Student: How does a binder grip a site where exposed hydrophobic side chains and backbone sit among both acidic and basic groups? The target is the restriction endonuclease type IV Mrr domain-containing protein from Methanohalobium evestigatum.

Its sequence is: MNITHQNFESMLWKELLQEVENYYKNRGYHVQRIPGIDTGADLLATLEGVEKVSIKICSREFASVSTVHEVSSAKIYYRCDRAEIINTEPFSKEVELLADVIDVKLINRNELGNIVEKY

The starting design, a 66-residue minibinder, is: SSPRERRRRNWHKMESIIDEMQKNGASKKDIDLALEYRAKIVKANRAGDYERTFKLFMEFFARFLN

Predicted complex (target, then binder):
Amino acid sequence: MNITHQNFESMLWKELLQEVENYYKNRGYHVQRIPGIDTGADLLATLEGVEKVSIKICSREFASVSTVHEVSSAKIYYRCDRAEIINTEPFSKEVELLADVIDVKLINRNELGNIVEKY
Amino acid sequence: SSPRERRRRNWHKMESIIDEMQKNGASKKDIDLALEYRAKIVKANRAGDYERTFKLFMEFFARFLN
């Protein structure tokens, strides 16, 4: 299993997915993996009696305007309270502006990893 | 606002305070205590004991908000 571009991206995605899942589980959420192709989100995180979150995981691909729309649609479909995108790359200004307007939280992996490691 | 929304708002306020403590280099003792409050809140909330959940939030804020 060599490190080609496709294999490297898949490995980064799987690592980030697991890291985000652990992040939410450590905070008491129940986390479901869901098929992102059909729904626009990769994870659902539920803190019973508090909130449900739709989450899209991106690896080394920049998140786009369509990614923001997709995770927002998943929020509605799964009746979540909020939506977020977690990415290993910075977000464009265009994506930041849209996400702010429709309340999609944007997180860089470094921000997530730093928070988790400080428990 | 509903009780669920109130719990959600309190949860995010607590998480914001803990995040600030970690970023600003609060003592290990203070961070450990804050995380102990979070663990107790999760346990009470899972049990549906929302009165205890609320009391634990108020104790947390009294200790760490200022």

Tutor: It has to cover the greasy surface while finding partners for the polar groups. Every structure and binding effect here is a computed estimate that only experiments could confirm. At the start, the binder's first helix lays Trp11 against target Tyr29, Leu47 and Val50, with polar residues on either side. Its second helix lies against the target's loop at Gly28. Each variant makes swaps in the template, meaning the best binder so far.

Student: What happens to binding if we go with R7L and R46K?

Tutor: Predicted binding gets much weaker. Binder Arg7 hydrogen-bonds to the backbone of target Gly49, and binder Arg46 to that of target Gly28. Leucine's side chain cannot form such a bond, and lysine has less reach. Either loss could matter, but the variant has no reliable placement on the target, so its contacts are unknown.

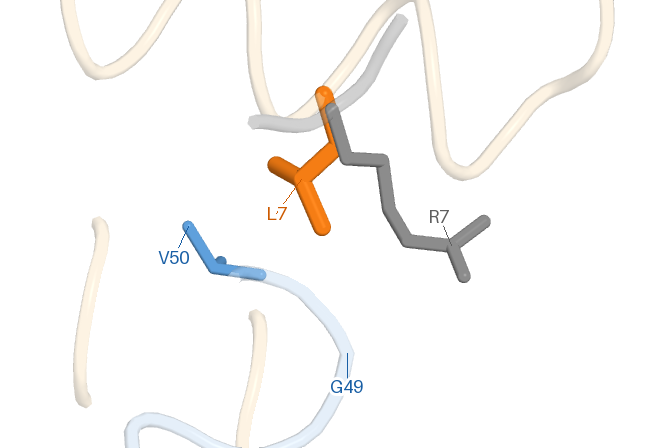
R7L beside target Gly49 and Val50, with the old side chain gray, the new one orange and target residues blue. Throughout, dashed lines are the polar contacts of just the one model drawn; the text goes by what most predictions agree on, which may be fewer bonds.

Student: Is the variant with R8K and Y50L an improvement over the template?

Tutor: No, it's predicted to be a long step backward. Binder Arg8 lies against target Val50, Glu51 and Asp81, forming a salt bridge with that glutamate, while Tyr50 in the binder's third helix only grazes target Gly49. No clear binding mode remains. Lysine keeps the charge, so arginine's broad, flat tip may matter, though Y50L could also be responsible.

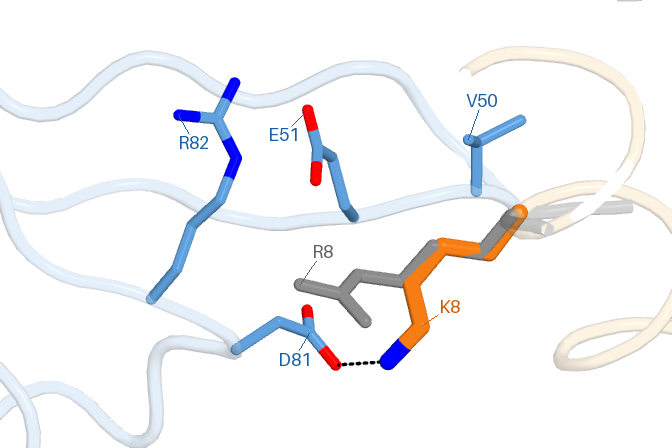
R8K near target Val50, Glu51, Asp81 and Arg82.

Student: Will the target be bound less tightly after H12F and Q22N?

Tutor: Yes, less tightly in the prediction. Binder His12 hydrogen-bonds to target Glu51 and rests against target Arg82. Phenylalanine keeps a ring but cannot make that bond. Binder Gln22 merely brushes target Ile115, Lys118 and Tyr119, so H12F seems the likelier cause, although the new contacts are uncertain.

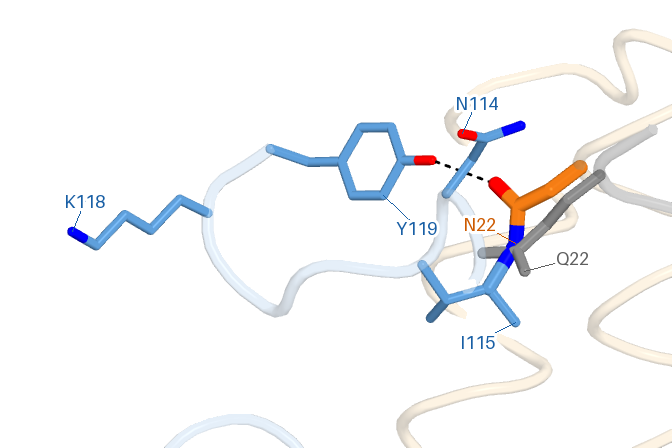
Q22N near target Asn114, Ile115, Lys118 and Tyr119.

Student: Do W11R and D19E undermine what the template already does well?

Tutor: Yes, they badly undermine modelled binding. Binder Trp11 covers the hydrophobic patch and hydrogen-bonds to target Tyr29, whereas binder Asp19 hardly reaches target Ile115. Putting a charge where a large aromatic ring meets greasy surface plausibly explains why this variant finds no dependable fit.

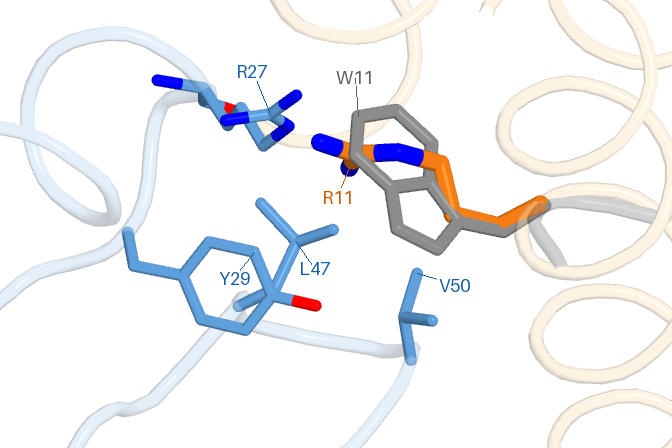
W11R laid onto the template's pose, with target Arg27, Tyr29, Leu47 and Val50.

Student: What happens with R8P and L35M?

Tutor: Binding is expected to weaken greatly. Proline cannot replace binder Arg8's salt bridge to target Glu51, and it probably distorts the first helix. Methionine looks a milder change for binder Leu35, which leans on target Tyr119, but the complex is too uncertain to show either new residue's contacts.

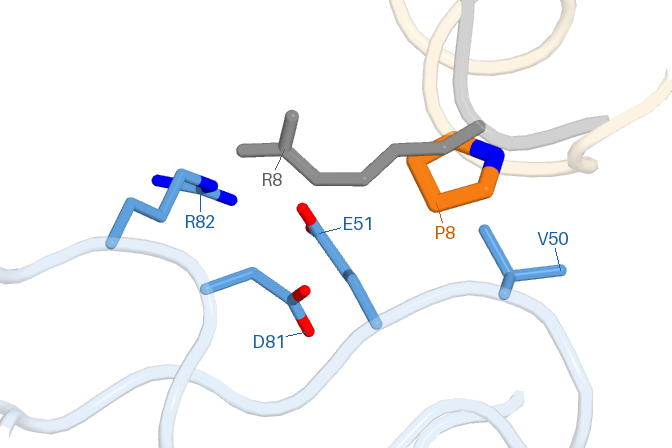
R8P laid onto the template's pose, with target Val50, Glu51, Asp81 and Arg82.

Student: Do E15P and V42T improve on the template?

Tutor: No, they're a large computed setback. Binder Glu15 forms a salt bridge with target Arg27, and binder Val42 sits against target Gly28. Proline may disrupt the middle of the first helix, while threonine brings a hydroxyl into a nonpolar contact. Both explanations are inferences, as the variant's position is unresolved.

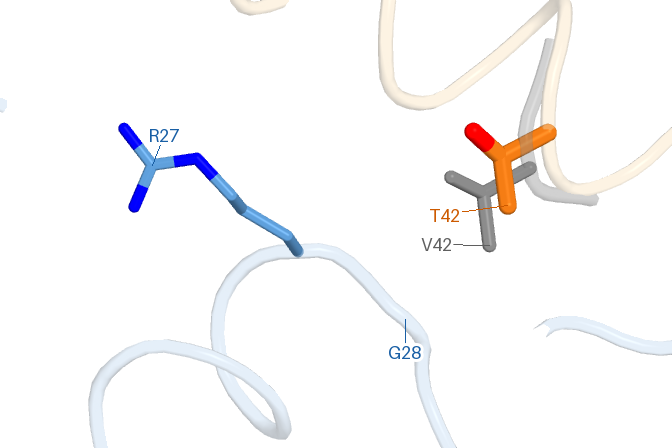
V42T laid onto the template's pose, with target Arg27 and Gly28.

Student: Will the target be held less tightly after S2T and K40E?

Tutor: No, more tightly by the prediction, so this becomes the template. Binder position 2 is in a loop and position 40 in the second helix, and neither keeps steady contact with the target before or after. Elsewhere, binder Arg38 settles against target Arg27, and binder Tyr50 against target Gly49. Binder Arg4 draws away from target Gly49 and Val50, and binder Asn45 loses its hydrogen bond to the backbone of target Glu48. These mixed shifts don't explain the gain.

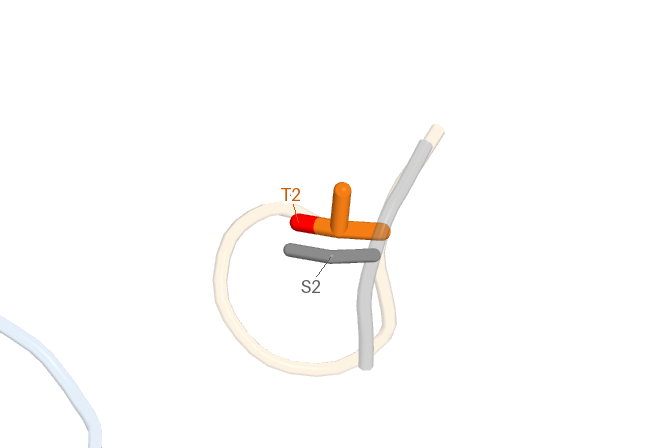
S2T, with no target residue close enough to draw.

Student: Do R8K and R38E undermine this template?

Tutor: Yes, predicted binding falls sharply. Binder Arg38 touches target Arg27 despite their like charges, so glutamate might seem a natural partner there. Yet no convincing complex emerges. Glutamate may be too short to keep that contact, or lysine may poorly replace binder Arg8 at target Glu51. R8K appears in an earlier setback too, so R38E can't be judged alone.

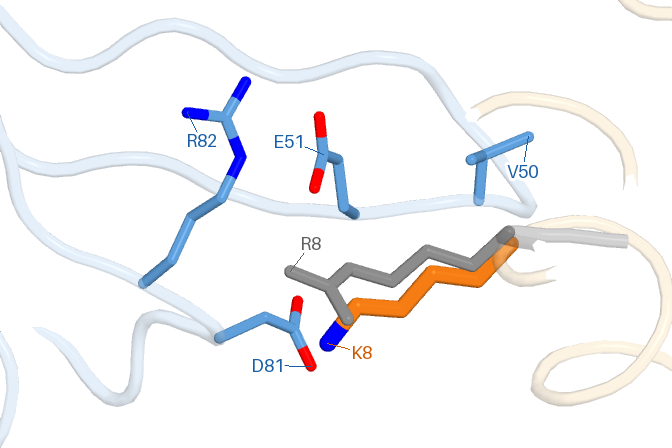
R8K beside target Val50, Glu51, Asp81 and Arg82.

Student: What happens to binding with E15L and Y50S?

Tutor: It's predicted to improve, and both swaps join the template. Binder Glu15 gives up its salt bridge to target Arg27, and binder Tyr50 its contact with target Gly49. Neither replacement steadily touches the target. Meanwhile, binder Arg4 returns to target Gly49, binder His12 presses against target Glu51, and binder Asn45 regains its bond to the backbone of target Glu48. Perhaps the binder seats better along that loop. The lost salt bridge appears dispensable, which suggests that its loss alone doesn't explain the E15P variant.

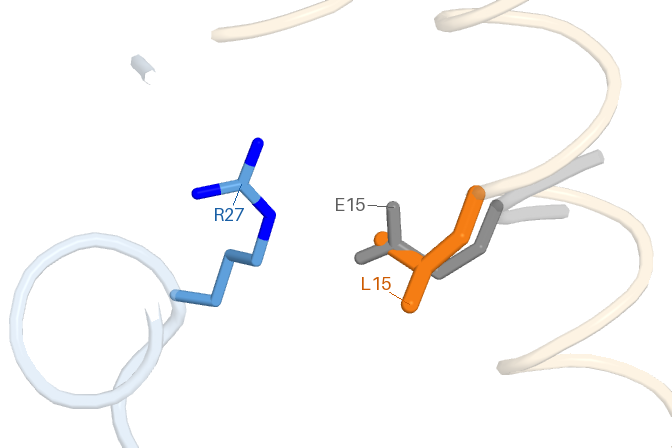
E15L near target Arg27.

Student: Is the variant with R7L and Q22K an improvement?

Tutor: No, it's a big step backward in modelled binding. Leucine again removes the group that bonds binder Arg7 to the backbone of target Gly49. In this template, binder Gln22 also lies against target Tyr119 and hydrogen-bonds to it, which lysine may not reproduce. The new contacts can't be read reliably, and either swap could contribute.

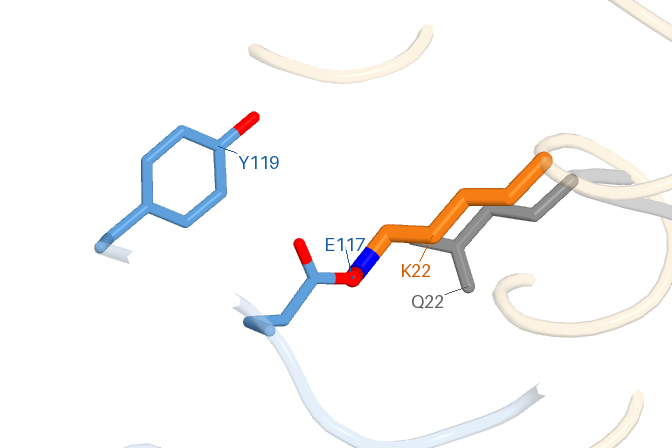
Q22K near target Glu117 and Tyr119.

Student: Will the grip be looser after H12D and L35I?

Tutor: Yes, it's expected to be far looser. Binder His12 touches and hydrogen-bonds to target Glu51, so aspartate would likely set one negative charge against another. Isoleucine also changes the shape that binder Leu35 offers target Tyr119. Repulsion is the more obvious suspect, though there is no trustworthy structure to check.

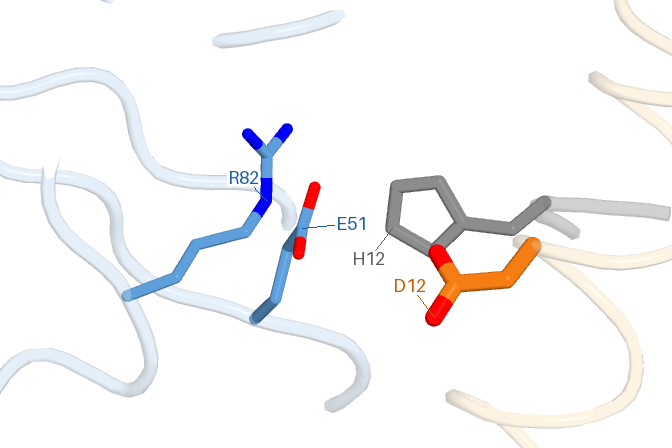
H12D near target Glu51 and Arg82.

Student: Do N45L and A47K undermine what the template does well?

Tutor: No, they build on it in the prediction, and both are carried forward. Binder Asn45, in the second helix, hydrogen-bonds to the backbone of target Glu48. Leucine instead nestles against target Leu47 and Val50, the same patch that binder Trp11 covers. Binder position 47 has no steady contact either way, and binder Arg4 slips off target Gly49. Burying more hydrophobic surface probably outweighs the lost bond, although N45L isn't tested alone.

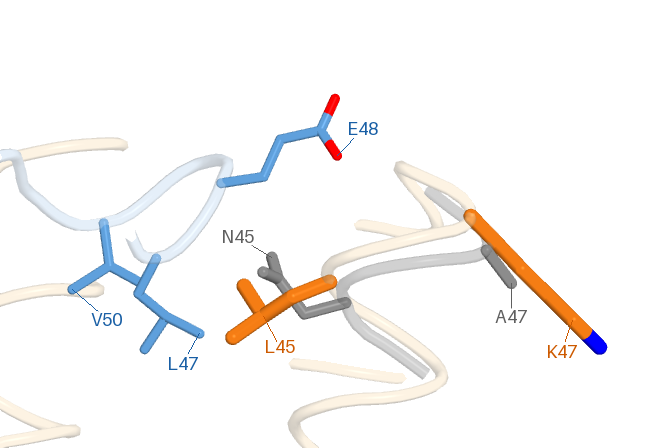
N45L and A47K, with target Leu47, Glu48 and Val50.

Student: What happens if we go with R7Y and I31M?

Tutor: Computed binding gets weaker. Binder Arg7's hydrogen bond to the backbone of target Gly49 gives way to a tyrosine that only skims target Gly49 and Val50. Binder position 31 makes no lasting contact as either residue. The ring apparently supplies too little contact to repay the lost bond.

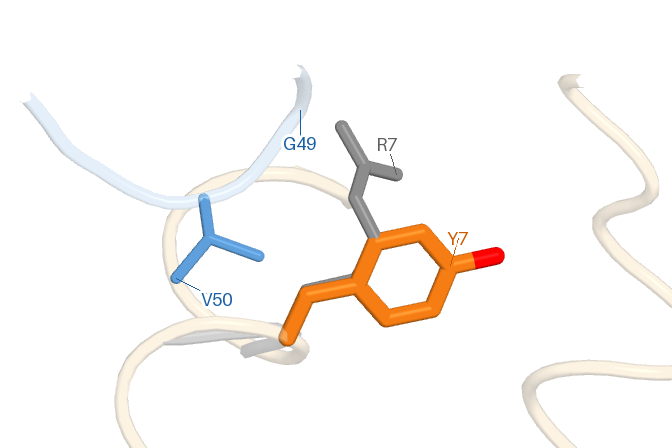
R7Y near target Gly49 and Val50.

Student: Is the variant with R8D and H12W better than the template?

Tutor: No, it's predicted to be far worse. Binder Arg8 and His12 both engage target Glu51. Aspartate would turn attraction into repulsion, and tryptophan may be too bulky to keep histidine's hydrogen bond. Where this variant sits is unclear.

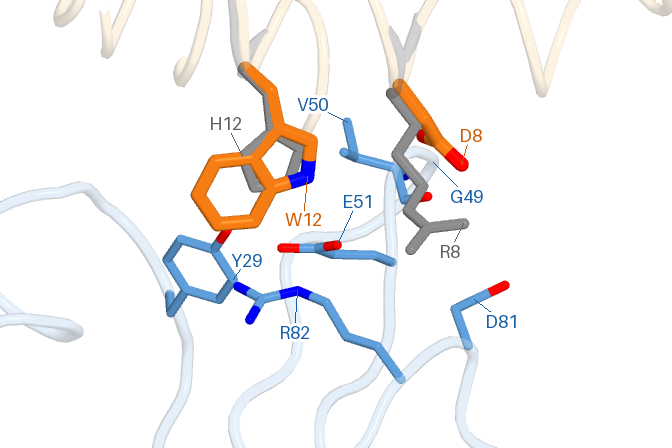
H12W and R8D laid onto the template's pose, with target Tyr29, Gly49, Val50, Glu51, Asp81 and Arg82.

Student: Will the target be bound less tightly after R38Q and V42M?

Tutor: Yes, much less tightly as modelled. Binder Arg38 now hydrogen-bonds to the backbone of target Asn26 as well as lying along target Arg27, and glutamine may not reach as far. Methionine may crowd the spot where binder Val42 meets target Gly28. No well-defined complex is available to confirm either idea.

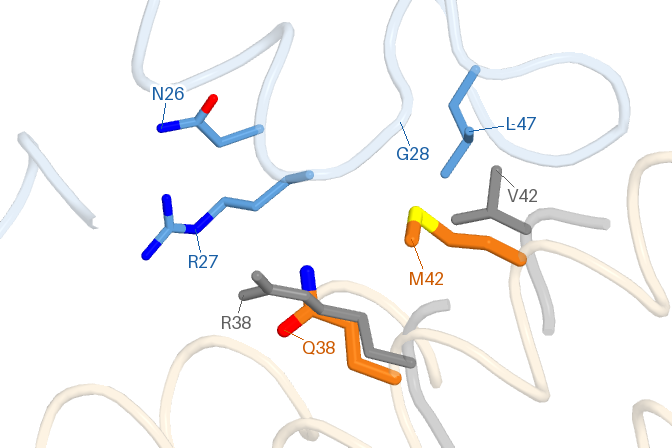
R38Q and V42M near target Asn26, Arg27, Gly28 and Leu47.

Student: Do R8S and V42A undermine the template?

Tutor: Yes, they severely undermine predicted binding. Serine loses binder Arg8's salt bridge and scarcely reaches target Val50 and Glu51. Alanine only brushes target Arg27 and Gly28, where binder Val42 fits closely against the glycine. Binder His12 also loses its close packing with target Glu51. Both smaller side chains seem to leave gaps.

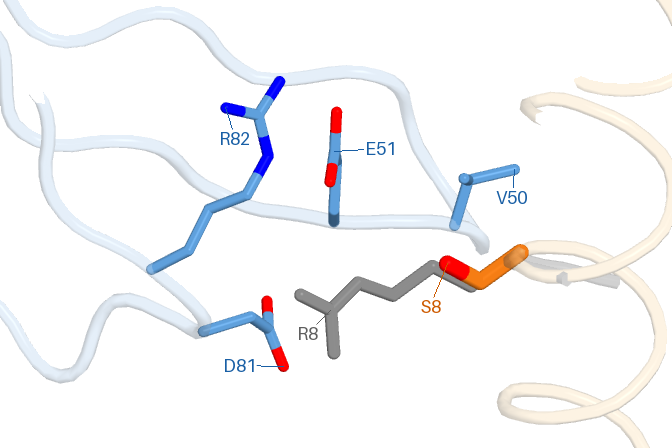
R8S near target Val50, Glu51, Asp81 and Arg82.

Student: Which design comes out best overall?

Tutor: The one carrying S2T, E15L, K40E, N45L, A47K and Y50S. It is predicted to bind far better than the start, with a confidently modelled interface.

Its sequence is: STPRERRRRNWHKMLSIIDEMQKNGASKKDIDLALEYRAEIVKALRKGDSERTFKLFMEFFARFLN

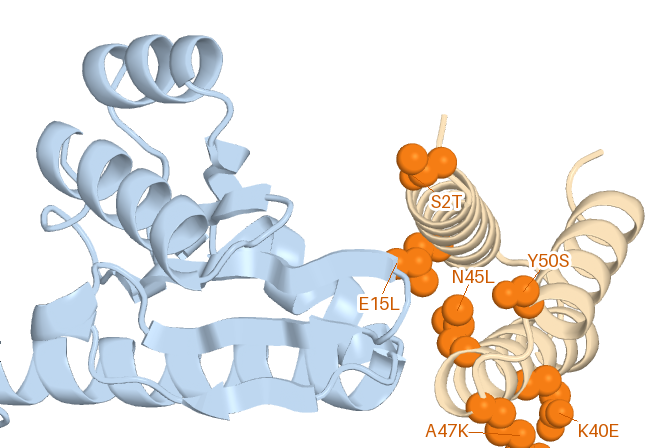
The whole final complex, with the target pale blue, the binder pale orange and side chains that differ from the start as orange spheres.

Student: So what does this target want from a binder?

Tutor: The predictions favor a hydrophobic center, with binder Trp11 over target Tyr29, Leu47 and Val50, and binder Leu45 extending that cover. Binder Val42 supplies a compact nonpolar fit against target Gly28.

Around that center, they favor long or polar side chains with specific partners. Binder Arg8 and His12 hold target Glu51, and binder Arg4 pairs with target Asp81, though no variant tests that arginine. Binder Arg7, Arg38 and Arg46 hydrogen-bond to the target backbone at Gly49, Asn26 and Gly28, respectively.

They argue against acids facing target Glu51, charge in place of the tryptophan, proline within the first helix, and resizing binder Val42 or making it polar. Even lysine is a doubtful substitute for the interface arginines. Because the swaps come in pairs, each single-position preference remains an inference.